# Side-chain changes in a nanobody directed at a bacterial ABM domain-containing protein

Target, a bacterial ABM domain-containing protein: MENETKYIISGEFKVKAEYRQTLIEMSLKLIPLSMQEAGCISYSFLEDKAREGHFLFFERWRSRKDIALHFDKPYFMSFANEFPNMIEGDATIEIHQITTTETV

Starting nanobody (VHH): QVKLEESGGGLVQAGGSLRLSCAASERPKSFLNMAWFRQAPGAEREFVAVISGKDGSTYYADSVKGRFTISRDNAKVTVYLQMNNLKREDTAVYFCAVGFGVDIEVRRSGFFYWGQGTQVTVSS

Modelled complex:
Amino acid sequence: MENETKYIISGEFKVKAEYRQTLIEMSLKLIPLSMQEAGCISYSFLEDKAREGHFLFFERWRSRKDIALHFDKPYFMSFANEFPNMIEGDATIEIHQITTTETV
Amino acid sequence: QVKLEESGGGLVQAGGSLRLSCAASERPKSFLNMAWFRQAPGAEREFVAVISGKDGSTYYADSVKGRFTISRDNAKVTVYLQMNNLKREDTAVYFCAVGFGVDIEVRRSGFFYWGQGTQVTVSS
Repeated sequence: MENETKYIISGEFKVKAEYRQTLIEMSLKLIPLSMQEAGCISYSFLEDKAREGHFLFFERWRSRKDIALHFDKPYFMSFANEFPNMIEGDATIEIHQITTTETV
Repeated sequence: QVKLEESGGGLVQAGGSLRLSCAASERPKSFLNMAWFRQAPGAEREFVAVISGKDGSTYYADSVKGRFTISRDNAKVTVYLQMNNLKREDTAVYFCAVGFGVDIEVRRSGFFYWGQGTQVTVSS
């Protein structure tokens, strides 16, 4: 079905303390734009309450092509251009292809 | 922000070889990939090759596969493009790029740091 999630992107990182406010503001602008994309099922931005400054982007997408289109959006490229400078160390960014979904 | 500087371009006869270098001002984050693109006069910029920041896996456009090799130094601050058996159609400005680059079928997808380019001219 066209609403079925076939791909999940997870991105985990720790923000540099001096960039916390800036990263949050940019992320909050990114989310509603991303959610308007036809291929985007959901786009969440979360902070781990047990570990201040540790964030997770959790995204659900209809197709791999839709992810590629997302990565070419000007608003995403603007975010991505600044993102590496705002985080400590590396991020763990994964794209998972879903073969089966069971609802409980 | 990472700055990228290409070098090694020049004039070469068809069948010849060139090695391009791209120096990054600092090591890109490991989740970012480094790539080469090219743009011939009057054409759109096209993907050439990419090397994964995480595991060093490489991917090539069909038009250069078997002739071009992308590699990087141990410090992962310089990426190279070895171009062998050059053809007239390889004439272009070659650009180094850094980004997510997760789908090479969708050209230019997710690349957001770019160098200024280096000219490669293949004379027949």

The site comprised helical target residues between R64 and N85, a loop from I87 to A91, and strand residues I93 and I95. The nanobody's CDR1 lay against the loop, while CDR3 ran along the helical surface and reached the strand. All structures and binding effects described here were computed, and none was measured.

Numbering is sequential along each chain, without an antibody scheme, and residues belong to the nanobody unless assigned to the target. Each candidate was built on, and compared with, the best design so far, termed the reference.

## 1. V102A

V102, in CDR3, rested against target R64 and I95. In the prediction, V102A looked essentially neutral. Alanine made no steady contact, suggesting that the valine's packing contributed little, and the reference was retained.

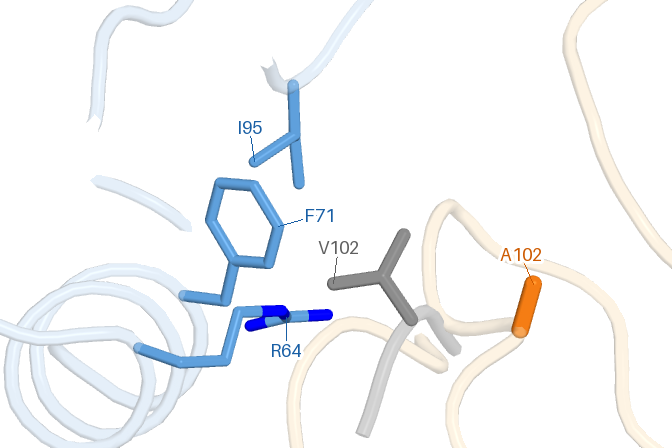
V102A beside target R64, F71 and I95, with the old side chain gray, the new one orange and target residues blue. Here and below, any dashes link polar atoms that lie close in one sampled model; a bond that most other predictions lack is treated as absent in the text.

## 2. V102G+F112S

Within CDR3, V102 touched target R64 and I95, and F112 lay against target A80 and N81. With V102G+F112S included, the binder was predicted to fall far short of the reference. No reliable pose emerged. Loss of the aromatic ring, added flexibility from glycine, or both may have been responsible.

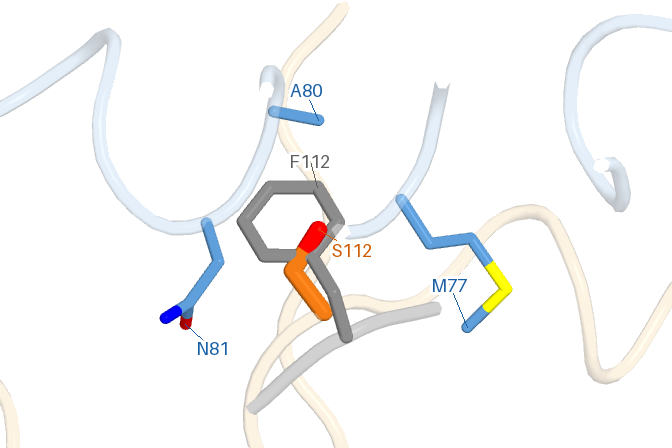
F112S laid onto the earlier pose, with target M77, A80 and N81.

## 3. F31W

F31, in CDR1, sat among target F83, I87, D90, A91 and I93. If tested, F31W would be expected to come out far behind the reference. The complex could not be modelled with confidence. Since tryptophan is also aromatic, this largely hydrophobic pocket probably selected for size and shape as well as chemistry.

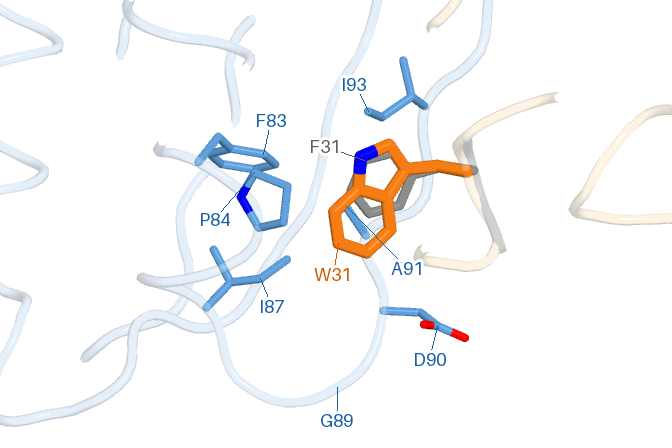
F31W among target F83, P84, I87, G89, D90, A91 and I93.

## 4. R108P+F112L

In CDR3, R108 grazed target D72, and F112 met target A80 and N81. Placed in the reference, R108P+F112L seemed inconsequential for predicted binding and was not kept. P108 had no persistent contact, while L112 lay on target M77 and A80. I104 and E105 gained packing on target R64 and A68, respectively, but F31 lost target D90 and F100 lost target I93. An aliphatic side chain apparently sufficed at 112 in this pairing.

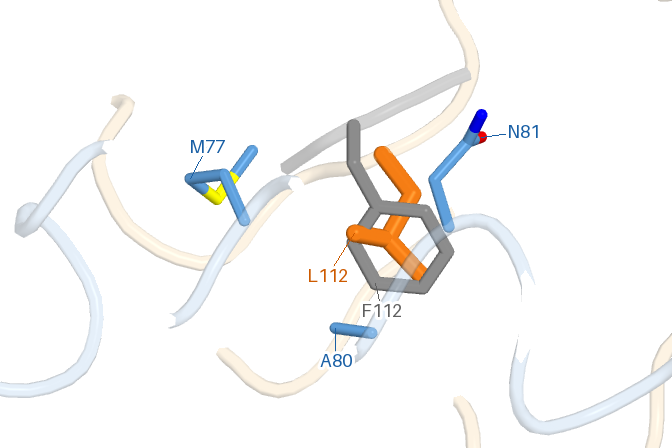
F112L beside target M77, A80 and N81.

## 5. F31N+S109K

F31 occupied the pocket around target F83, I87 and I93, while S109, in CDR3, hydrogen-bonded to the backbone of target A68. The predicted effect of F31N+S109K was strongly unfavorable, and the binder's placement was uncertain. Polar asparagine probably suited the pocket poorly, although lysine may also have disrupted the serine's close approach to the helix.

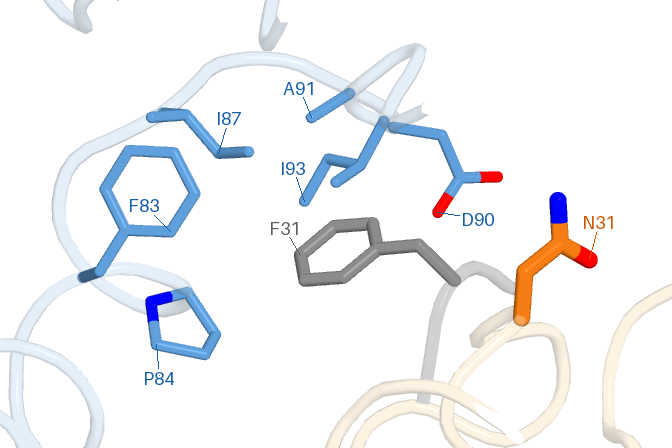
F31N laid onto the earlier pose, near target F83, I87, A91 and I93.

## 6. S30G+F100T

S30, in CDR1, hydrogen-bonded to target D90 through both backbone and side chain. F100, in CDR3, contacted target F71, F76, A80 and I93. In the computations, S30G+F100T weakened binding severely, leaving no dependable pose. Threonine may have been too small and polar for this aromatic patch, though its effect was not separated from that of glycine.

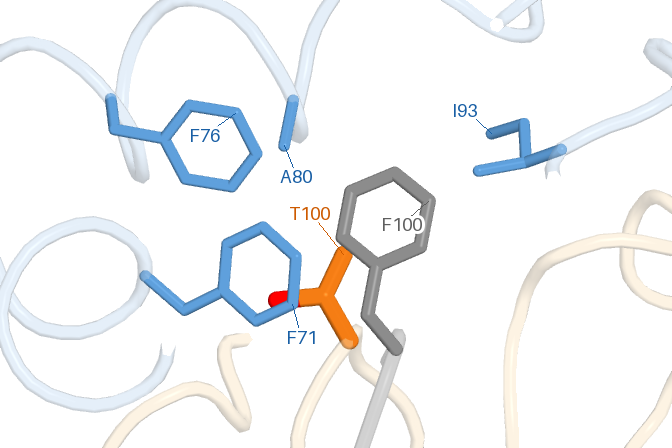
F100T facing target F71, F76, A80 and I93.

## 7. R107Y

R107, in CDR3, had no stable contact with the target. As modelled, R107Y looked neither better nor worse and was not adopted. Tyrosine also found no partner, which probably explains why exchanging a charge for a ring mattered so little.

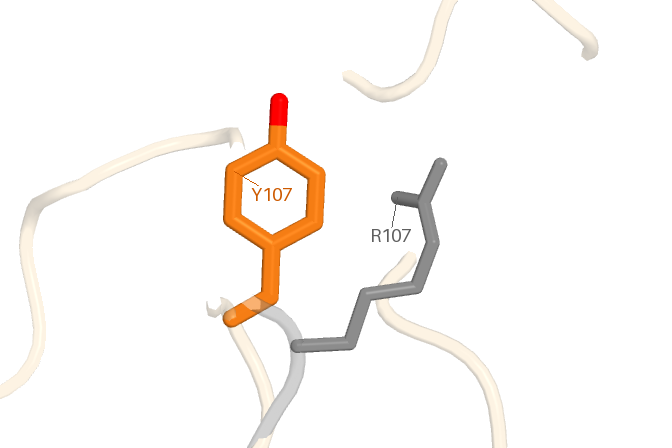
R107Y, with the old binder laid onto the new pose and no target residue close enough to draw.

## 8. V106Y+F111W

In CDR3, V106 rested on target A68, and F111 brushed target M77. With V106Y+F111W present, the binder was predicted to outbind the reference, and both changes were carried forward.

Y106 reached target R64 and K65 as well as A68, whereas W111 remained marginal. F112 exchanged packing on target N81 for target F76. A tyrosine ring can lie along the aliphatic stems of arginine and lysine, a plausible source of the gain, but neither change was examined alone.

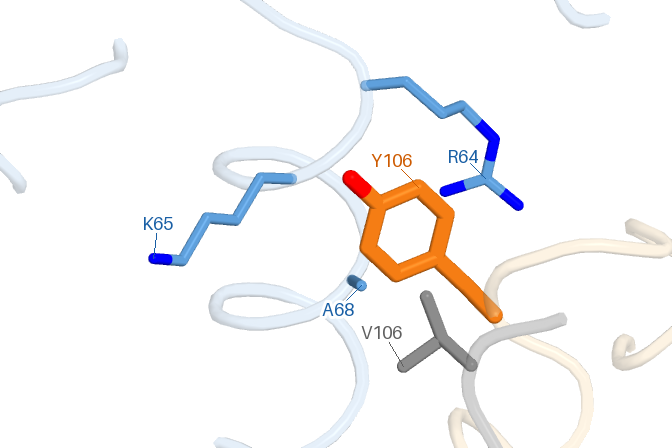
V106Y beside target R64, K65 and A68, with the old binder laid onto the new pose.

## 9. F100T+G110N

F100 contacted target F71, F76 and I93, and the backbone of G110, also in CDR3, hydrogen-bonded to target D72. In a test, F100T+G110N would be expected to trail the reference by a wide margin. No convincing pose was found. Threonine may again have left the aromatic patch uncovered, while asparagine could have crowded the backbone hydrogen bond.

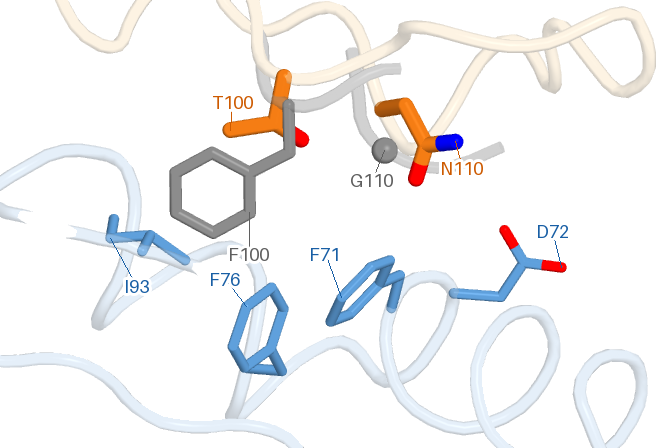
F100T+G110N with target F71, D72, F76 and I93.

## 10. L32P+Y106A

L32, in CDR1, lightly touched target P84, while Y106 covered target R64, K65 and A68. Introduced into the reference, L32P+Y106A appeared highly unfavorable to predicted binding. The pose was unresolved. Alanine would remove much of the tyrosine's packing, and proline might distort the backbone next to F31; either could account for the loss.

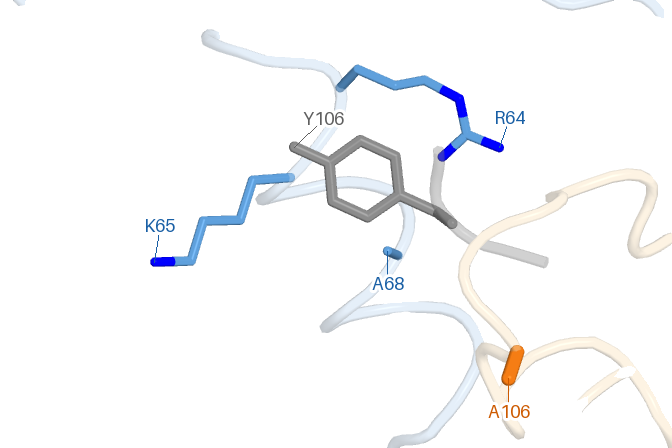
Y106A laid onto the earlier pose, with target R64, K65 and A68.

## 11. F31S+Y113W

F31 filled its pocket, which now included target P84. Y113, in CDR3, lay against target N81 and hydrogen-bonded to its backbone. Against this target, F31S+Y113W was computed to be very unfavorable, with no trustworthy pose. Serine probably left the pocket unfilled, although this candidate alone could not distinguish the two changes.

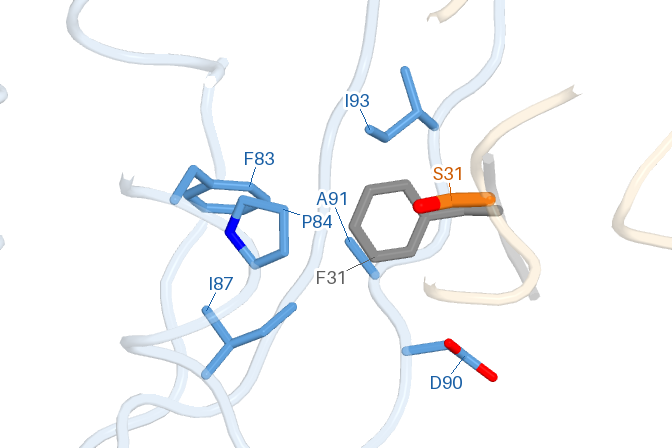
F31S among target F83, P84, I87, D90, A91 and I93.

## 12. Y113W

Y113, with its packing and backbone-directed hydrogen bond at target N81, was next changed alone. Y113W was predicted to strengthen binding and entered the reference, which implicated F31S in the preceding loss.

W113 hydrogen-bonded to the side chain of target N81 and packed against target N81 and P84. K29 gained packing and a hydrogen bond at target I87, and L32 settled on target P84. Contacts of F100, S109 and F112 with target F71, A68 and F76, respectively, were lost. The indole may have helped by combining a hydrogen-bond donor with a broad surface.

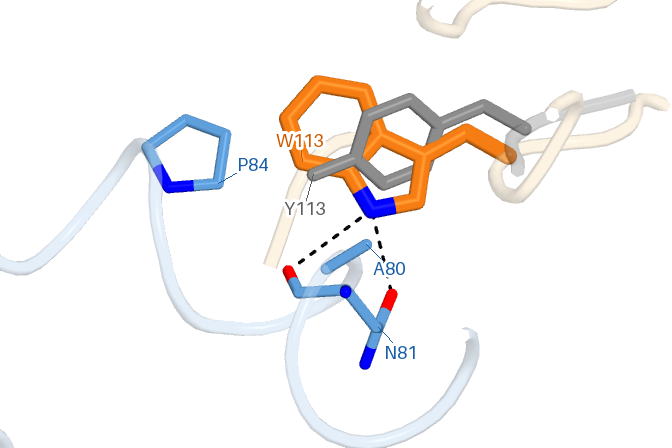
Y113W beside target A80, N81 and P84.

## 13. P28L+R107P

Neither P28, in CDR1, nor R107, in CDR3, touched the target consistently. P28L+R107P looked like an improvement in the prediction, and both changes were kept. The new residues also lacked steady contacts, though S109 regained its hydrogen bond to the backbone of target A68 and F100 lost target A80. These contacts did not clearly explain the gain; moving prolines may have altered the loops' preferred shapes.

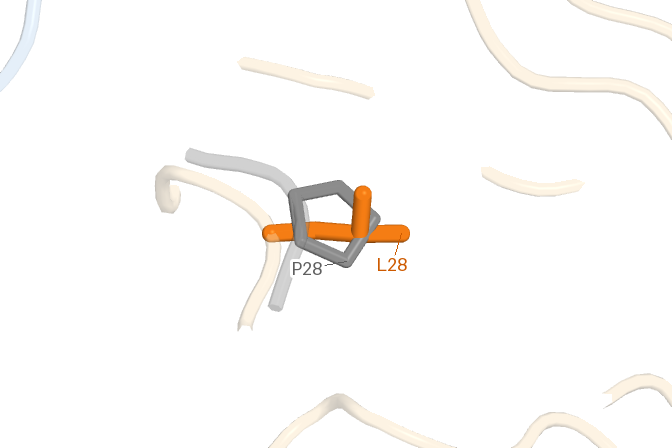
P28L, with no target residue near enough to draw.

## 14. F31S+F112Y

F31 remained in the pocket around target F83, I87 and I93, and F112 lay across target M77, A80 and P84. A binder carrying F31S+F112Y was predicted to underperform the reference severely. It could not be placed reliably. The earlier result with F31S made serine the likely cause, so little could be inferred about tyrosine at 112.

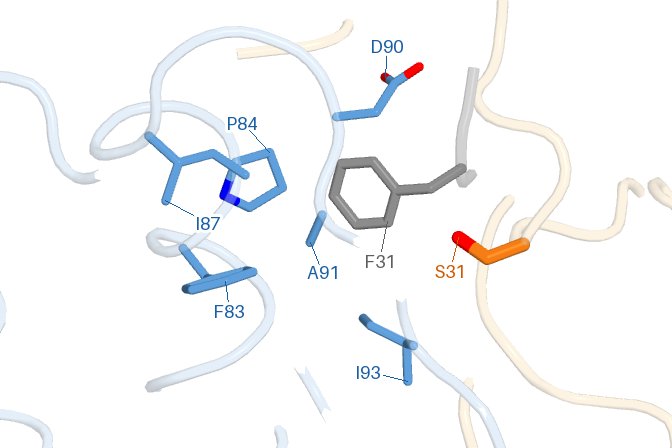
F31S with target F83, P84, I87, D90, A91 and I93.

## 15. M34T+G101L

M34, in CDR1, and G101, in CDR3, both lacked lasting target contacts. If tested, M34T+G101L would be expected to come out ahead, and this candidate became the reference.

Neither new residue engaged the target steadily. S109 gained a hydrogen bond to target D72 and F112 gained packing on target N81, although K29 approached the like-charged target K16. An indirect effect on loop conformation was plausible, but the contacts did not establish a cause.

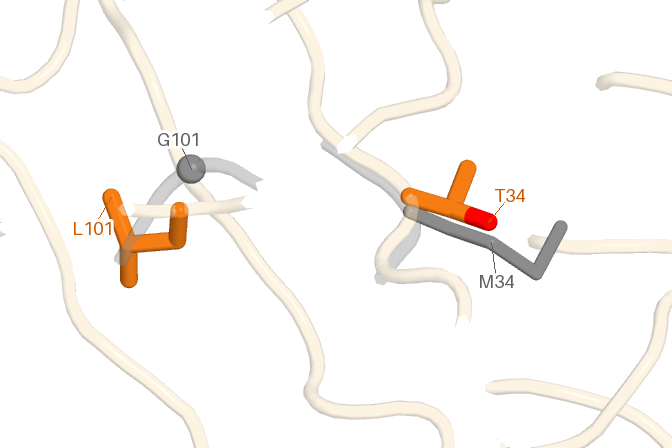
M34T+G101L, with no target residue within drawing distance.

## 16. F100L+F112H

F100 met target F71, F76 and I93, while F112 met target A80, N81 and P84. In the reference background, F100L+F112H seemed very detrimental to predicted binding.

L100 touched target F76 and A80, and H112 touched target M77 and A80. K29 and W113 lost hydrogen bonds to the target backbone, although S30 gained one to target D90. Leucine apparently could not span the aromatic patch, and the more polar histidine may have added to the cost.

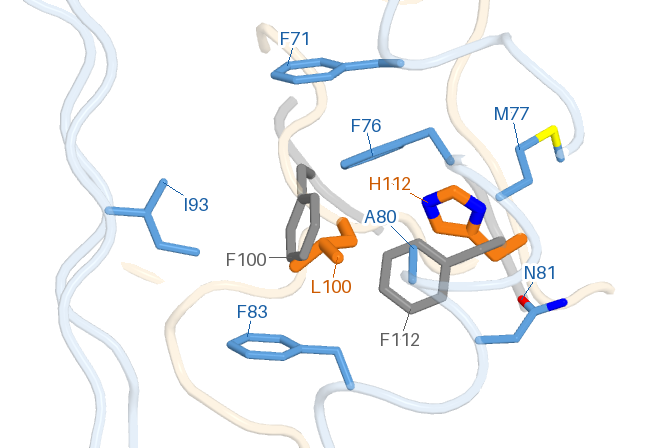
F100L+F112H with target F71, F76, M77, A80, N81, F83 and I93.

## 17. G110K

G110 hydrogen-bonded through its backbone to target D72. The computed effect of G110K on binding was sharply unfavorable. Lysine packed against target D72 and M77, but the backbone hydrogen bond disappeared and no salt bridge replaced it. CDR1 contacts also shifted, with K29 losing hydrogen bonds to the backbone of target P84 and I87. Glycine probably permitted a close approach that mattered more than a complementary charge.

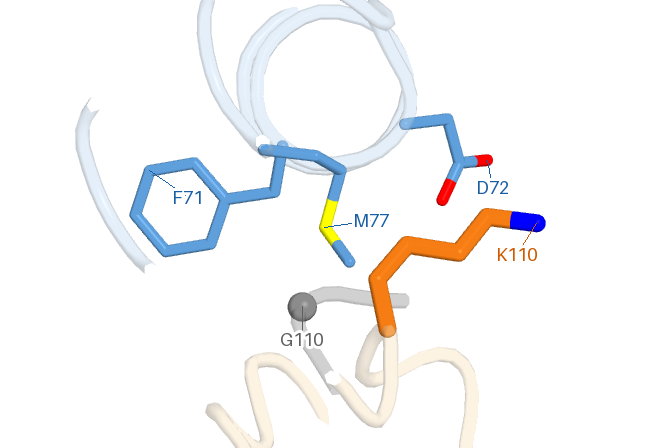
G110K beside target F71, D72 and M77.

## 18. F100W+R108S

F100 lay against target F71, F76 and I93, and R108 only skimmed target D72. F100W+R108S was predicted to leave binding about unchanged and was not retained. W100 contacted target F76, A80, F83 and I93, S108 stayed peripheral, and S109 lost its hydrogen bond to target D72. Unlike the pocket holding F31, this patch seemed able to accommodate a larger ring system.

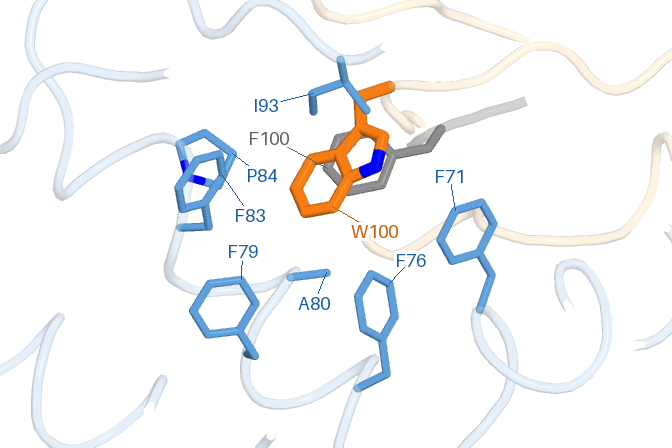
F100W among target F71, F76, F79, A80, F83, P84 and I93.

## 19. S30A+W113R

S30 now hydrogen-bonded to target D90 only through its backbone. W113 bonded to both backbone and side chain of target N81 and rested on target P84. As modelled, S30A+W113R looked like an even exchange, and the reference stood.

A30 kept the backbone bond and R113 still hydrogen-bonded to target N81, which may explain the tolerance. Packing on target P84 was lost at both 112 and 113, as was the bond from S109 to target D72.

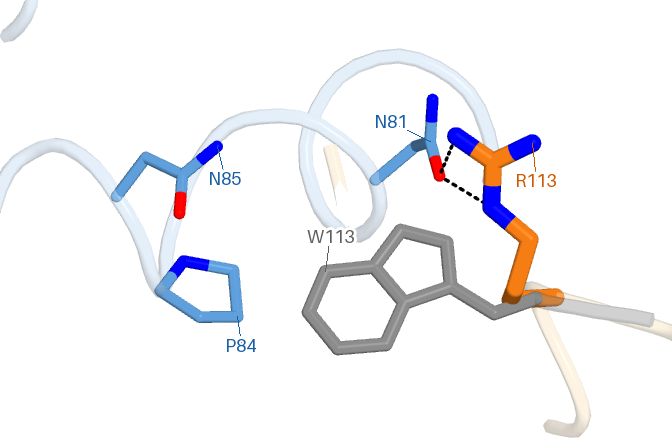
W113R beside target N81, P84 and N85.

## The resulting design and the target's preferences

The best design was candidate 15, which carried P28L+M34T+G101L+V106Y+R107P+F111W+Y113W and was predicted to bind far better than the starting nanobody. Its confidently modelled interface also included a salt bridge between D103 and target R64.

Final sequence: QVKLEESGGGLVQAGGSLRLSCAASERLKSFLNTAWFRQAPGAEREFVAVISGKDGSTYYADSVKGRFTISRDNAKVTVYLQMNNLKREDTAVYFCAVGFLVDIEYPRSGWFWWGQGTQVTVSS

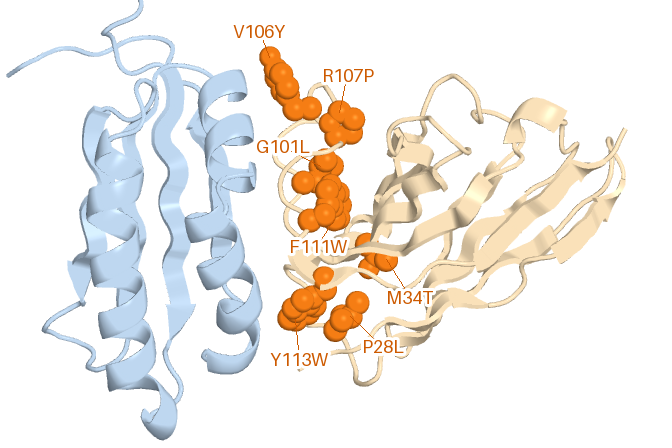
The whole final complex, with the target pale blue, the binder pale orange and side chains differing from the start as orange spheres.

The predictions favored two aromatic anchors. At 31, phenylalanine suited the pocket around target F83, I87 and I93. At 100, phenylalanine or tryptophan covered the patch around target F76 and I93. Glycine was preferred at 110, where the backbone bonded to target D72.

Around this core, the predictions favored tyrosine at 106 against target R64, K65 and A68, introduced together with tryptophan at 111. Position 112 accepted hydrophobic phenylalanine or leucine. Position 113 appeared to benefit from a hydrogen bond to the side chain of target N81, supplied by tryptophan or, in one paired change, arginine. The pairs P28L+R107P and M34T+G101L were also favored, despite making no steady target contact.

The clearest changes to avoid, according to the predictions, were tryptophan or serine at 31 and lysine at 110. Evidence from paired changes also argued, less directly, against asparagine at 31 or 110, non-aromatic residues at 100, serine or histidine at 112, and proline at 32 combined with alanine at 106.